Nanobody edits at a helix and strand of YgiN

The target was the bacterial quinol monooxygenase YgiN, possibly a single domain of the full protein.

Target sequence: MKFIKSAFTILALIFLTYSCGVQNKMKTTTPRDEMLIRISEIKIEEQYLEEYIKILKYEAEASVRLEPGVISIYPMFQKENPTEIRILEIYADNEAYKAHLETPHFKEYKSSTLNMVESLKLIDMEAIDGETMSKIFKKLE

Starting nanobody sequence: DVQLVESGGGLVQPGGSLRLSCAASESSFKKYRVAWYRQGPGEQRELVAVIYSEGTPEYADSVKGRFTISRDNAKNMVYLLMSNLRPEDTAVYYCNRNSNAPWGQGTQVTVSS

This is the structural model for those sequences.
Amino acid sequence: MKFIKSAFTILALIFLTYSCGVQNKMKTTTPRDEMLIRISEIKIEEQYLEEYIKILKYEAEASVRLEPGVISIYPMFQKENPTEIRILEIYADNEAYKAHLETPHFKEYKSSTLNMVESLKLIDMEAIDGETMSKIFKKLE
Amino acid sequence: DVQLVESGGGLVQPGGSLRLSCAASESSFKKYRVAWYRQGPGEQRELVAVIYSEGTPEYADSVKGRFTISRDNAKNMVYLLMSNLRPEDTAVYYCNRNSNAPWGQGTQVTVSS
Repeated sequence: MKFIKSAFTILALIFLTYSCGVQNKMKTTTPRDEMLIRISEIKIEEQYLEEYIKILKYEAEASVRLEPGVISIYPMFQKENPTEIRILEIYADNEAYKAHLETPHFKEYKSSTLNMVESLKLIDMEAIDGETMSKIFKKLE
Repeated sequence: DVQLVESGGGLVQPGGSLRLSCAASESSFKKYRVAWYRQGPGEQRELVAVIYSEGTPEYADSVKGRFTISRDNAKNMVYLLMSNLRPEDTAVYYCNRNSNAPWGQGTQVTVSS
């Protein structure tokens, strides 16, 4: 149902123009309001876990370094079940996400790990408190 | 070792459609991802599509928008629906868990005018 979200935005703009011939199309969109936030749930075949983590580590590092629109690729695994990988992905906007998919480092990751991934689930997320998110990562500086 | 058997290949005209089937012999099949590969004359085997155990599909760029992979875990079947076929899609098609598992006989798809 992703197209319905776009229709809602358009309706809001139309309402504003009918209200008063208003001067305020000035609502500045903050980067947080446009972010795409996703949890990737990935299960890795045990025999490939060490190799997969090395490849994922390289891909995450390259993505954050080379792509200004990749705010987070933060890979984690469950301590009790290390083959259960979770990745917190945050993109500045939908265009940043689309650009990420076309990068050589992402394509290399996908081709190199295809035989290793037992399952993959991509879960779209919404921030509960977008204002606090930037403060969380600054504490690591 | 899951044994997978390919079927459904044939001769088809450009722009046509064909559905390939991948049958598994054991009930643990539903735990596995399954991928379709193809090998054209004189070419290396290449991945075409993947379906994960939870049903999420992924496709090679060359077939995106034309091919659809699906699975029926109750029947231990995976399907590859190929639409808008091109001569370049001519190949022997194989299904497998991954490239390290034993290969089956494959099924020939020929796209010819």

The site ran from a target helix bearing L114 and N115, through V117, into the strand from E118 to L122, and included the loop residue E45. At the start, the binder's R33, Y37 and L47 met the helix, its Y52 lay along the strand, and its E58 and N100 reached target K110 and Y48, respectively.

Every structure and outcome here came from computation, and no affinity was measured. Residues are numbered sequentially along each chain, not by an antibody scheme. Each round edited the binder and was compared with the reference, the best design up to that point.

In round 1, R33F+Y52V+S53K was predicted to weaken binding. R33 in CDR1 had hydrogen-bonded to the backbone of target L114 and leaned on N115, while Y52 in CDR2 had covered target V117 through L120; S53 had no steady partner. The variant could not be placed reliably. Phenylalanine cannot donate that hydrogen bond and valine covers less surface, but no single edit could be blamed.

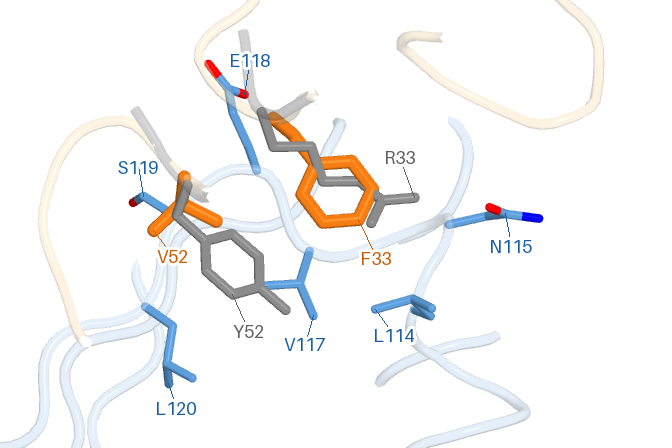
R33F and Y52V laid onto the earlier pose near target L114, N115 and V117 to L120, with old side chains gray, new ones orange and target residues blue. The close-ups each come from a single predicted structure, whose polar contacts are dashed; the text goes by what most predictions agree on, which may be fewer bonds.

Round 2, E54Y, was computed to be unfavorable. The CDR2 glutamate had only grazed target S119 and L120, and with tyrosine there the model found no dependable pose. A bulky ring may have been hard to fit so close to the strand.

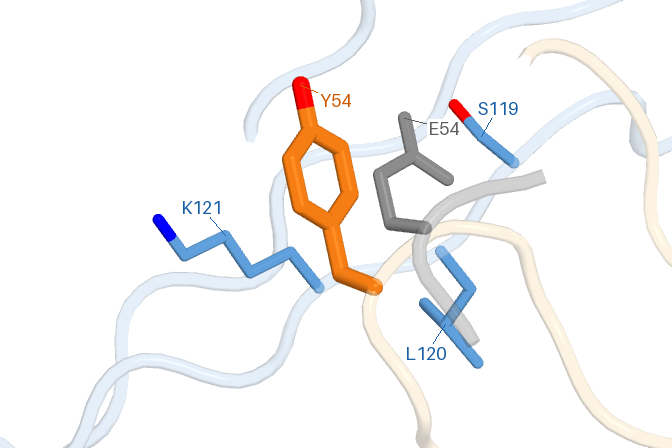
E54Y beside target S119, L120 and K121.

R33K+E54S+E58G, in round 3, was predicted to strengthen binding and became the reference. K33 traded the arginine's helix contacts for a salt bridge to target E45, a hydrogen bond to the V117 backbone and packing against E118. S54 hydrogen-bonded to the backbone of target L120 and rested on K121. G58 gave up the salt bridge to target K110 and only brushed L114, while the binder's unchanged T56 came to lie on L120. Smaller side chains may have let CDR2 settle against the strand, though the gain belonged to the edits as a set.

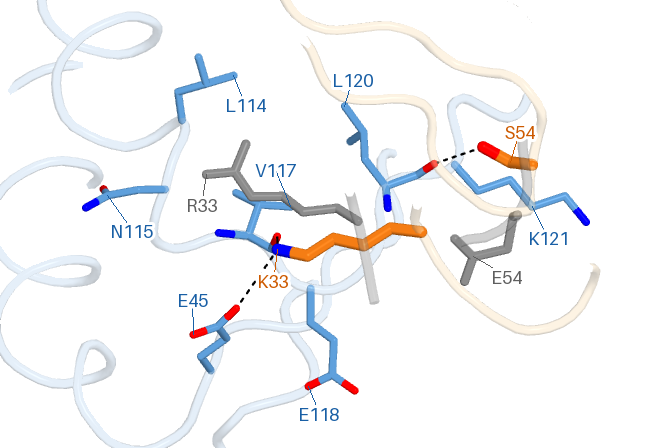
R33K and E54S among target E45, L114, N115, V117, E118, L120 and K121.

Round 4 brought S28T+Y32N+T56I, which was computed to be favorable, and all three edits were carried forward. CDR1 positions 28 and 32 had no steady target contact before or after. In CDR2, T56 had touched only target L120, whereas I56 also reached K121 and L122. Isoleucine suits a patch of leucines and the aliphatic stem of a lysine, making this a plausible source of the gain, although it was not tested alone.

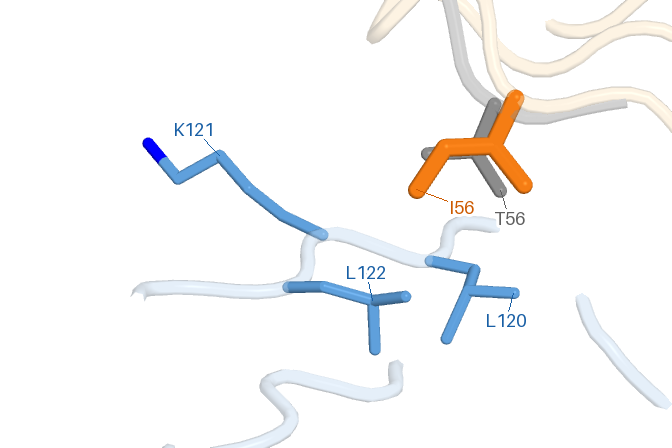
T56I against target L120, K121 and L122.

N32R, in round 5, left predicted binding essentially unchanged and was not kept. Neither side chain engaged the target from this CDR1 position, so the added charge apparently had nothing to pair with.

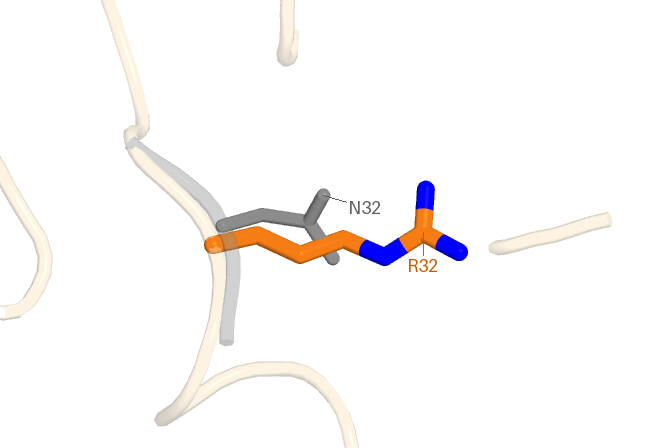
N32R, with no target residue close enough to be drawn.

In round 6, G58Q was computed to be unfavorable. Where glycine had skimmed target L114, glutamine packed against it and hydrogen-bonded to the K110 backbone. The added contacts did not explain the loss. Perhaps the side chain crowded the helix, or CDR2 needed the backbone freedom of glycine.

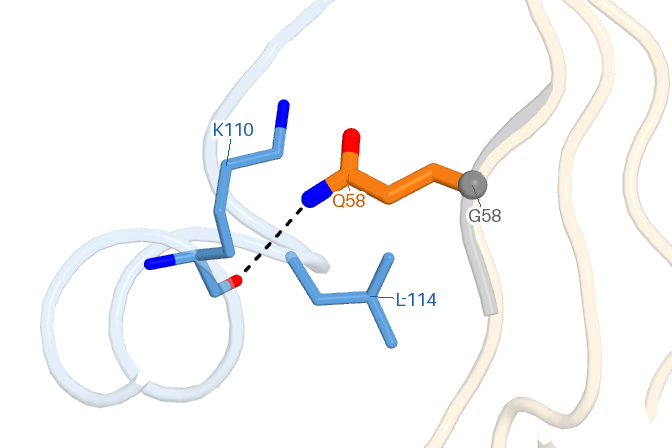
G58Q next to target K110 and L114.

Round 7, N100S, was computed to be neutral, and the reference stayed. By this stage the CDR3 asparagine made only glancing contact with target E45, and serine made no steady contact. That slight touch seemed to contribute little.

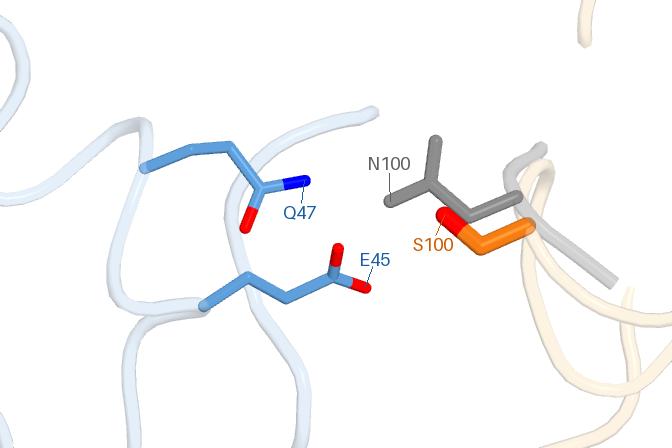
N100S near target E45 and Q47.

S53A was predicted to strengthen binding in round 8 and was adopted. Neither residue had a steady target partner, so contacts offered no explanation. Position 53 sits between the binder's Y52 and S54, and removing its hydroxyl may have helped CDR2 present those neighbors to the strand.

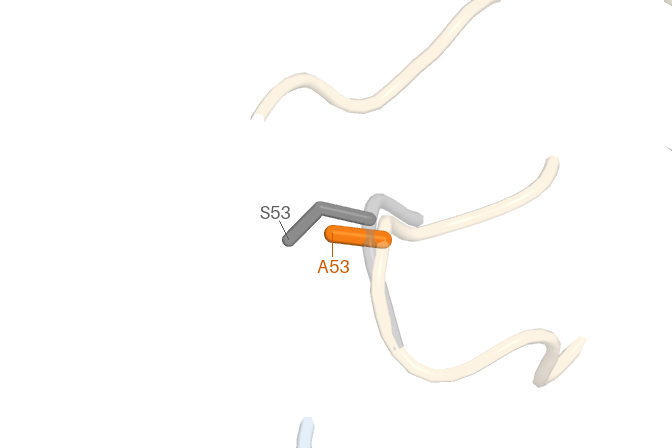
S53A, with no target residue within drawing range.

Round 9, K30S, was computed to be favorable and joined the reference. This CDR1 position made no lasting contact with the target as either lysine or serine. Any effect was presumably indirect, through loop shape or the loss of a positive charge.

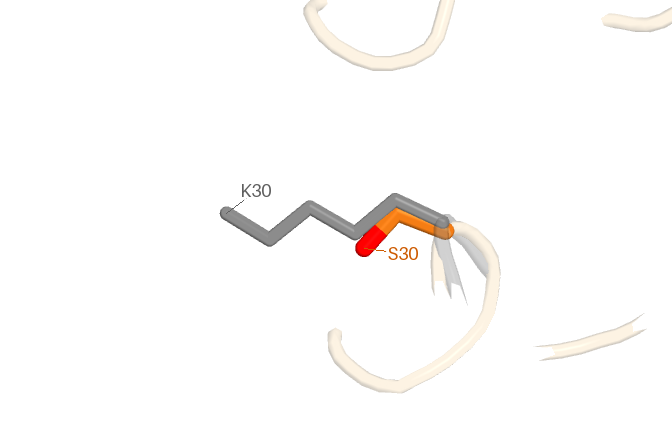
K30S, with no target residue near enough to show.

In round 10, the CDR2 combination Y52H+S54Q+Y59W was predicted to weaken binding greatly. H52 kept target V117, S119 and L120 but lost E118. Q54 still lay on target K121, but its hydrogen bond went to the backbone of L122, where serine had used L120. W59, like the tyrosine, only skimmed target L114, against which the binder's V50 now packed. The smaller ring and longer polar side chain may have spoiled the fit along the strand, but their effects were not separated.

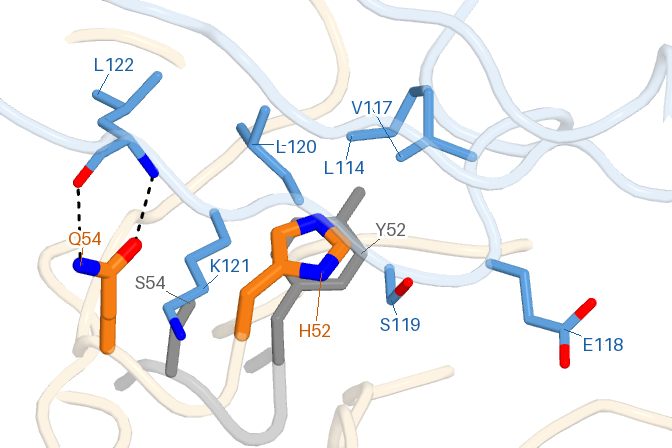
Y52H and S54Q alongside target L114 and V117 to L122.

Y52D, in round 11, was computed to be unfavorable. The aspartate left the strand to form a salt bridge with target K110 and touch L114, and the pose shifted. The binder's K33 and S54 lost their hydrogen bonds to the target backbone, and its L47 came off L114. Binder K31 gained a backbone-to-backbone hydrogen bond with target L120, but also pressed against the like-charged K121. The new salt bridge apparently could not replace the arrangement that the tyrosine had supported.

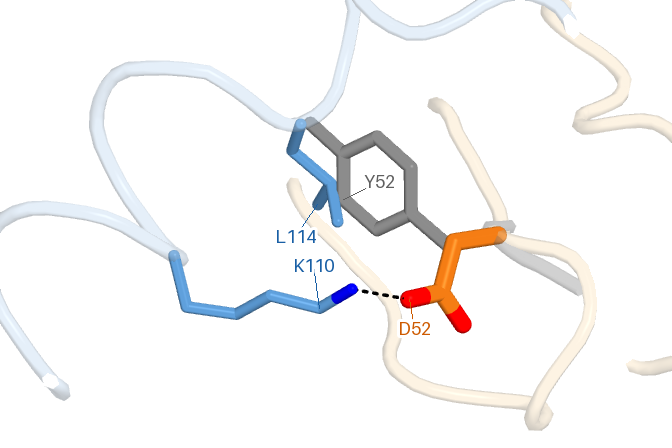
Y52D near target K110 and L114, with the old binder laid onto the new pose.

Round 12 tried Y52H+I56V+S99R, which was computed to be strongly unfavorable. Y52 and I56 had together covered the target from V117 to L122, while S99 in CDR3 had just reached Q47. No trustworthy pose emerged. Shrinking both packing residues probably cost contact with the strand, though the bulky arginine could also have interfered.

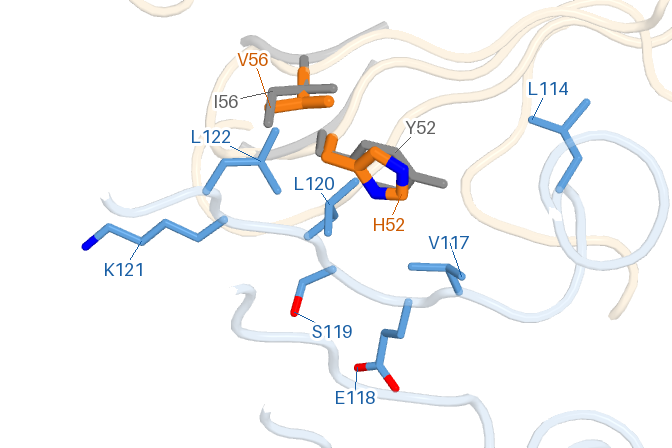
Y52H and I56V with target L114 and V117 to L122.

In round 13, Y52G was predicted to weaken binding severely. With the side chain that had spanned target V117 to L120 removed, the binder's position became uncertain. As a lone edit, this pointed directly to the tyrosine as an anchor.

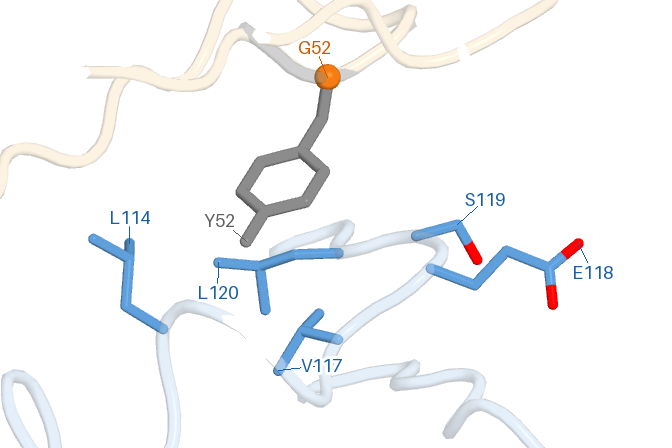
Y52G laid onto the earlier pose by target L114 and V117 to L120.

K33N+Y52N+I56Q, in round 14, was computed to be highly unfavorable, and the model settled on no clear binding mode. The edits removed the charge that had paired with target E45 and put polar amides in place of the side chains covering V117 to L122. Either kind of change could have contributed to the loss.

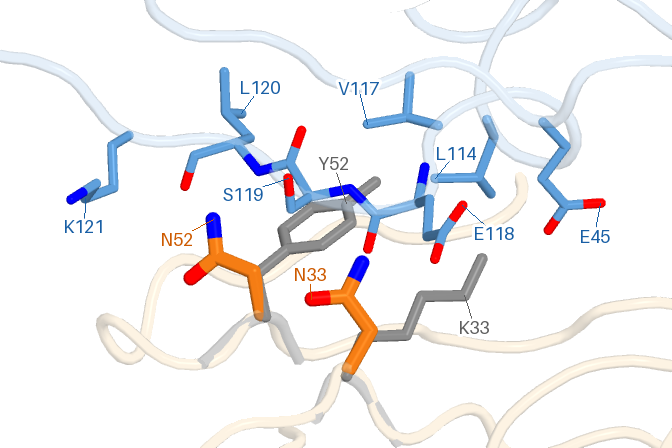
K33N and Y52N laid onto the earlier pose near target E45, L114 and V117 to K121.

Round 15, K33R, was predicted to weaken binding by a large margin. Arginine retained the salt bridge to target E45, the hydrogen bond to the V117 backbone and the packing on E118, so the contacts did not account for the result. Its broad guanidinium group may have fitted less well than the compact amine of lysine. The result also suggested that R33K had contributed in round 3.

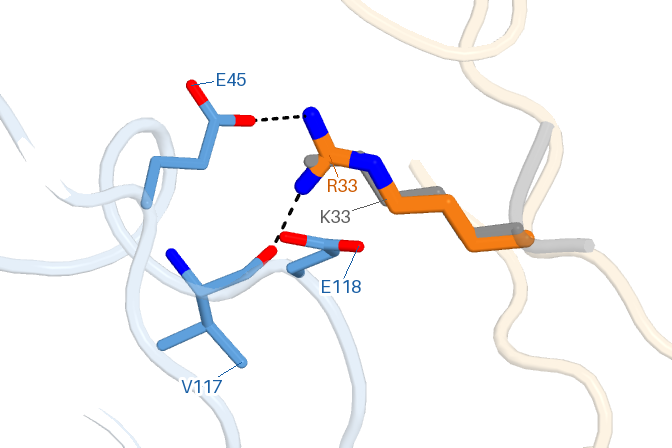
K33R among target E45, V117 and E118.

In round 16, G58I was computed to be very unfavorable. Glycine had sat at the edge of target L114, and isoleucine left the complex without a convincing pose. Although a hydrophobic residue might seem a good partner for leucine, this result and G58Q both suggested little tolerance for a bulky side chain here.

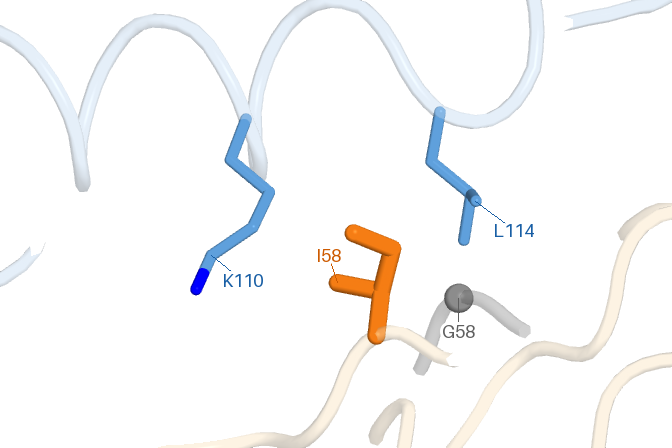
G58I beside target K110 and L114.

Y59F, in round 17, made no appreciable difference to predicted binding and was not retained. Both CDR2 rings made only marginal contact with target L114, so the tyrosine hydroxyl appeared dispensable.

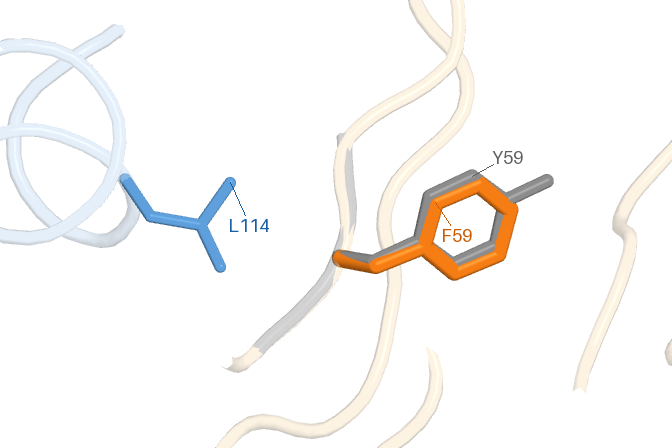
Y59F near target L114, with the old binder laid onto the new pose.

The best design overall was the reference from round 9, carrying S28T+K30S+Y32N+R33K+S53A+E54S+T56I+E58G. It was predicted to bind far better than the starting nanobody, with a confidently modelled interface.

Final sequence: DVQLVESGGGLVQPGGSLRLSCAASESTFSKNKVAWYRQGPGEQRELVAVIYASGIPGYADSVKGRFTISRDNAKNMVYLLMSNLRPEDTAVYYCNRNSNAPWGQGTQVTVSS

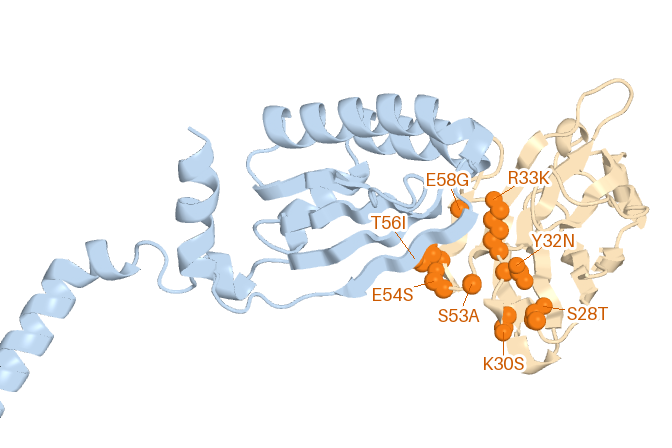
The whole final complex, with the target pale blue, the binder pale orange and side chains that differ from the start as orange spheres.

The predictions favored a binder that laid CDR2 along the target strand. That meant tyrosine at 52 across target V117 to L120, a small hydrogen-bonding serine at 54 against the L120 backbone, and hydrophobic isoleucine at 56 over L120 to L122, though the last two were only introduced alongside other edits. Lysine at 33 paired with target E45 and the V117 backbone, while framework L47 covered target L114 and N115. Glycine was preferred at 58, and alanine at 53 and serine at 30 helped without steady target contact. N32R, Y59F and N100S were tolerated but gained nothing. The predictions argued against replacing Y52, using arginine at 33 despite its matching charge, and adding bulk at 54 or 58.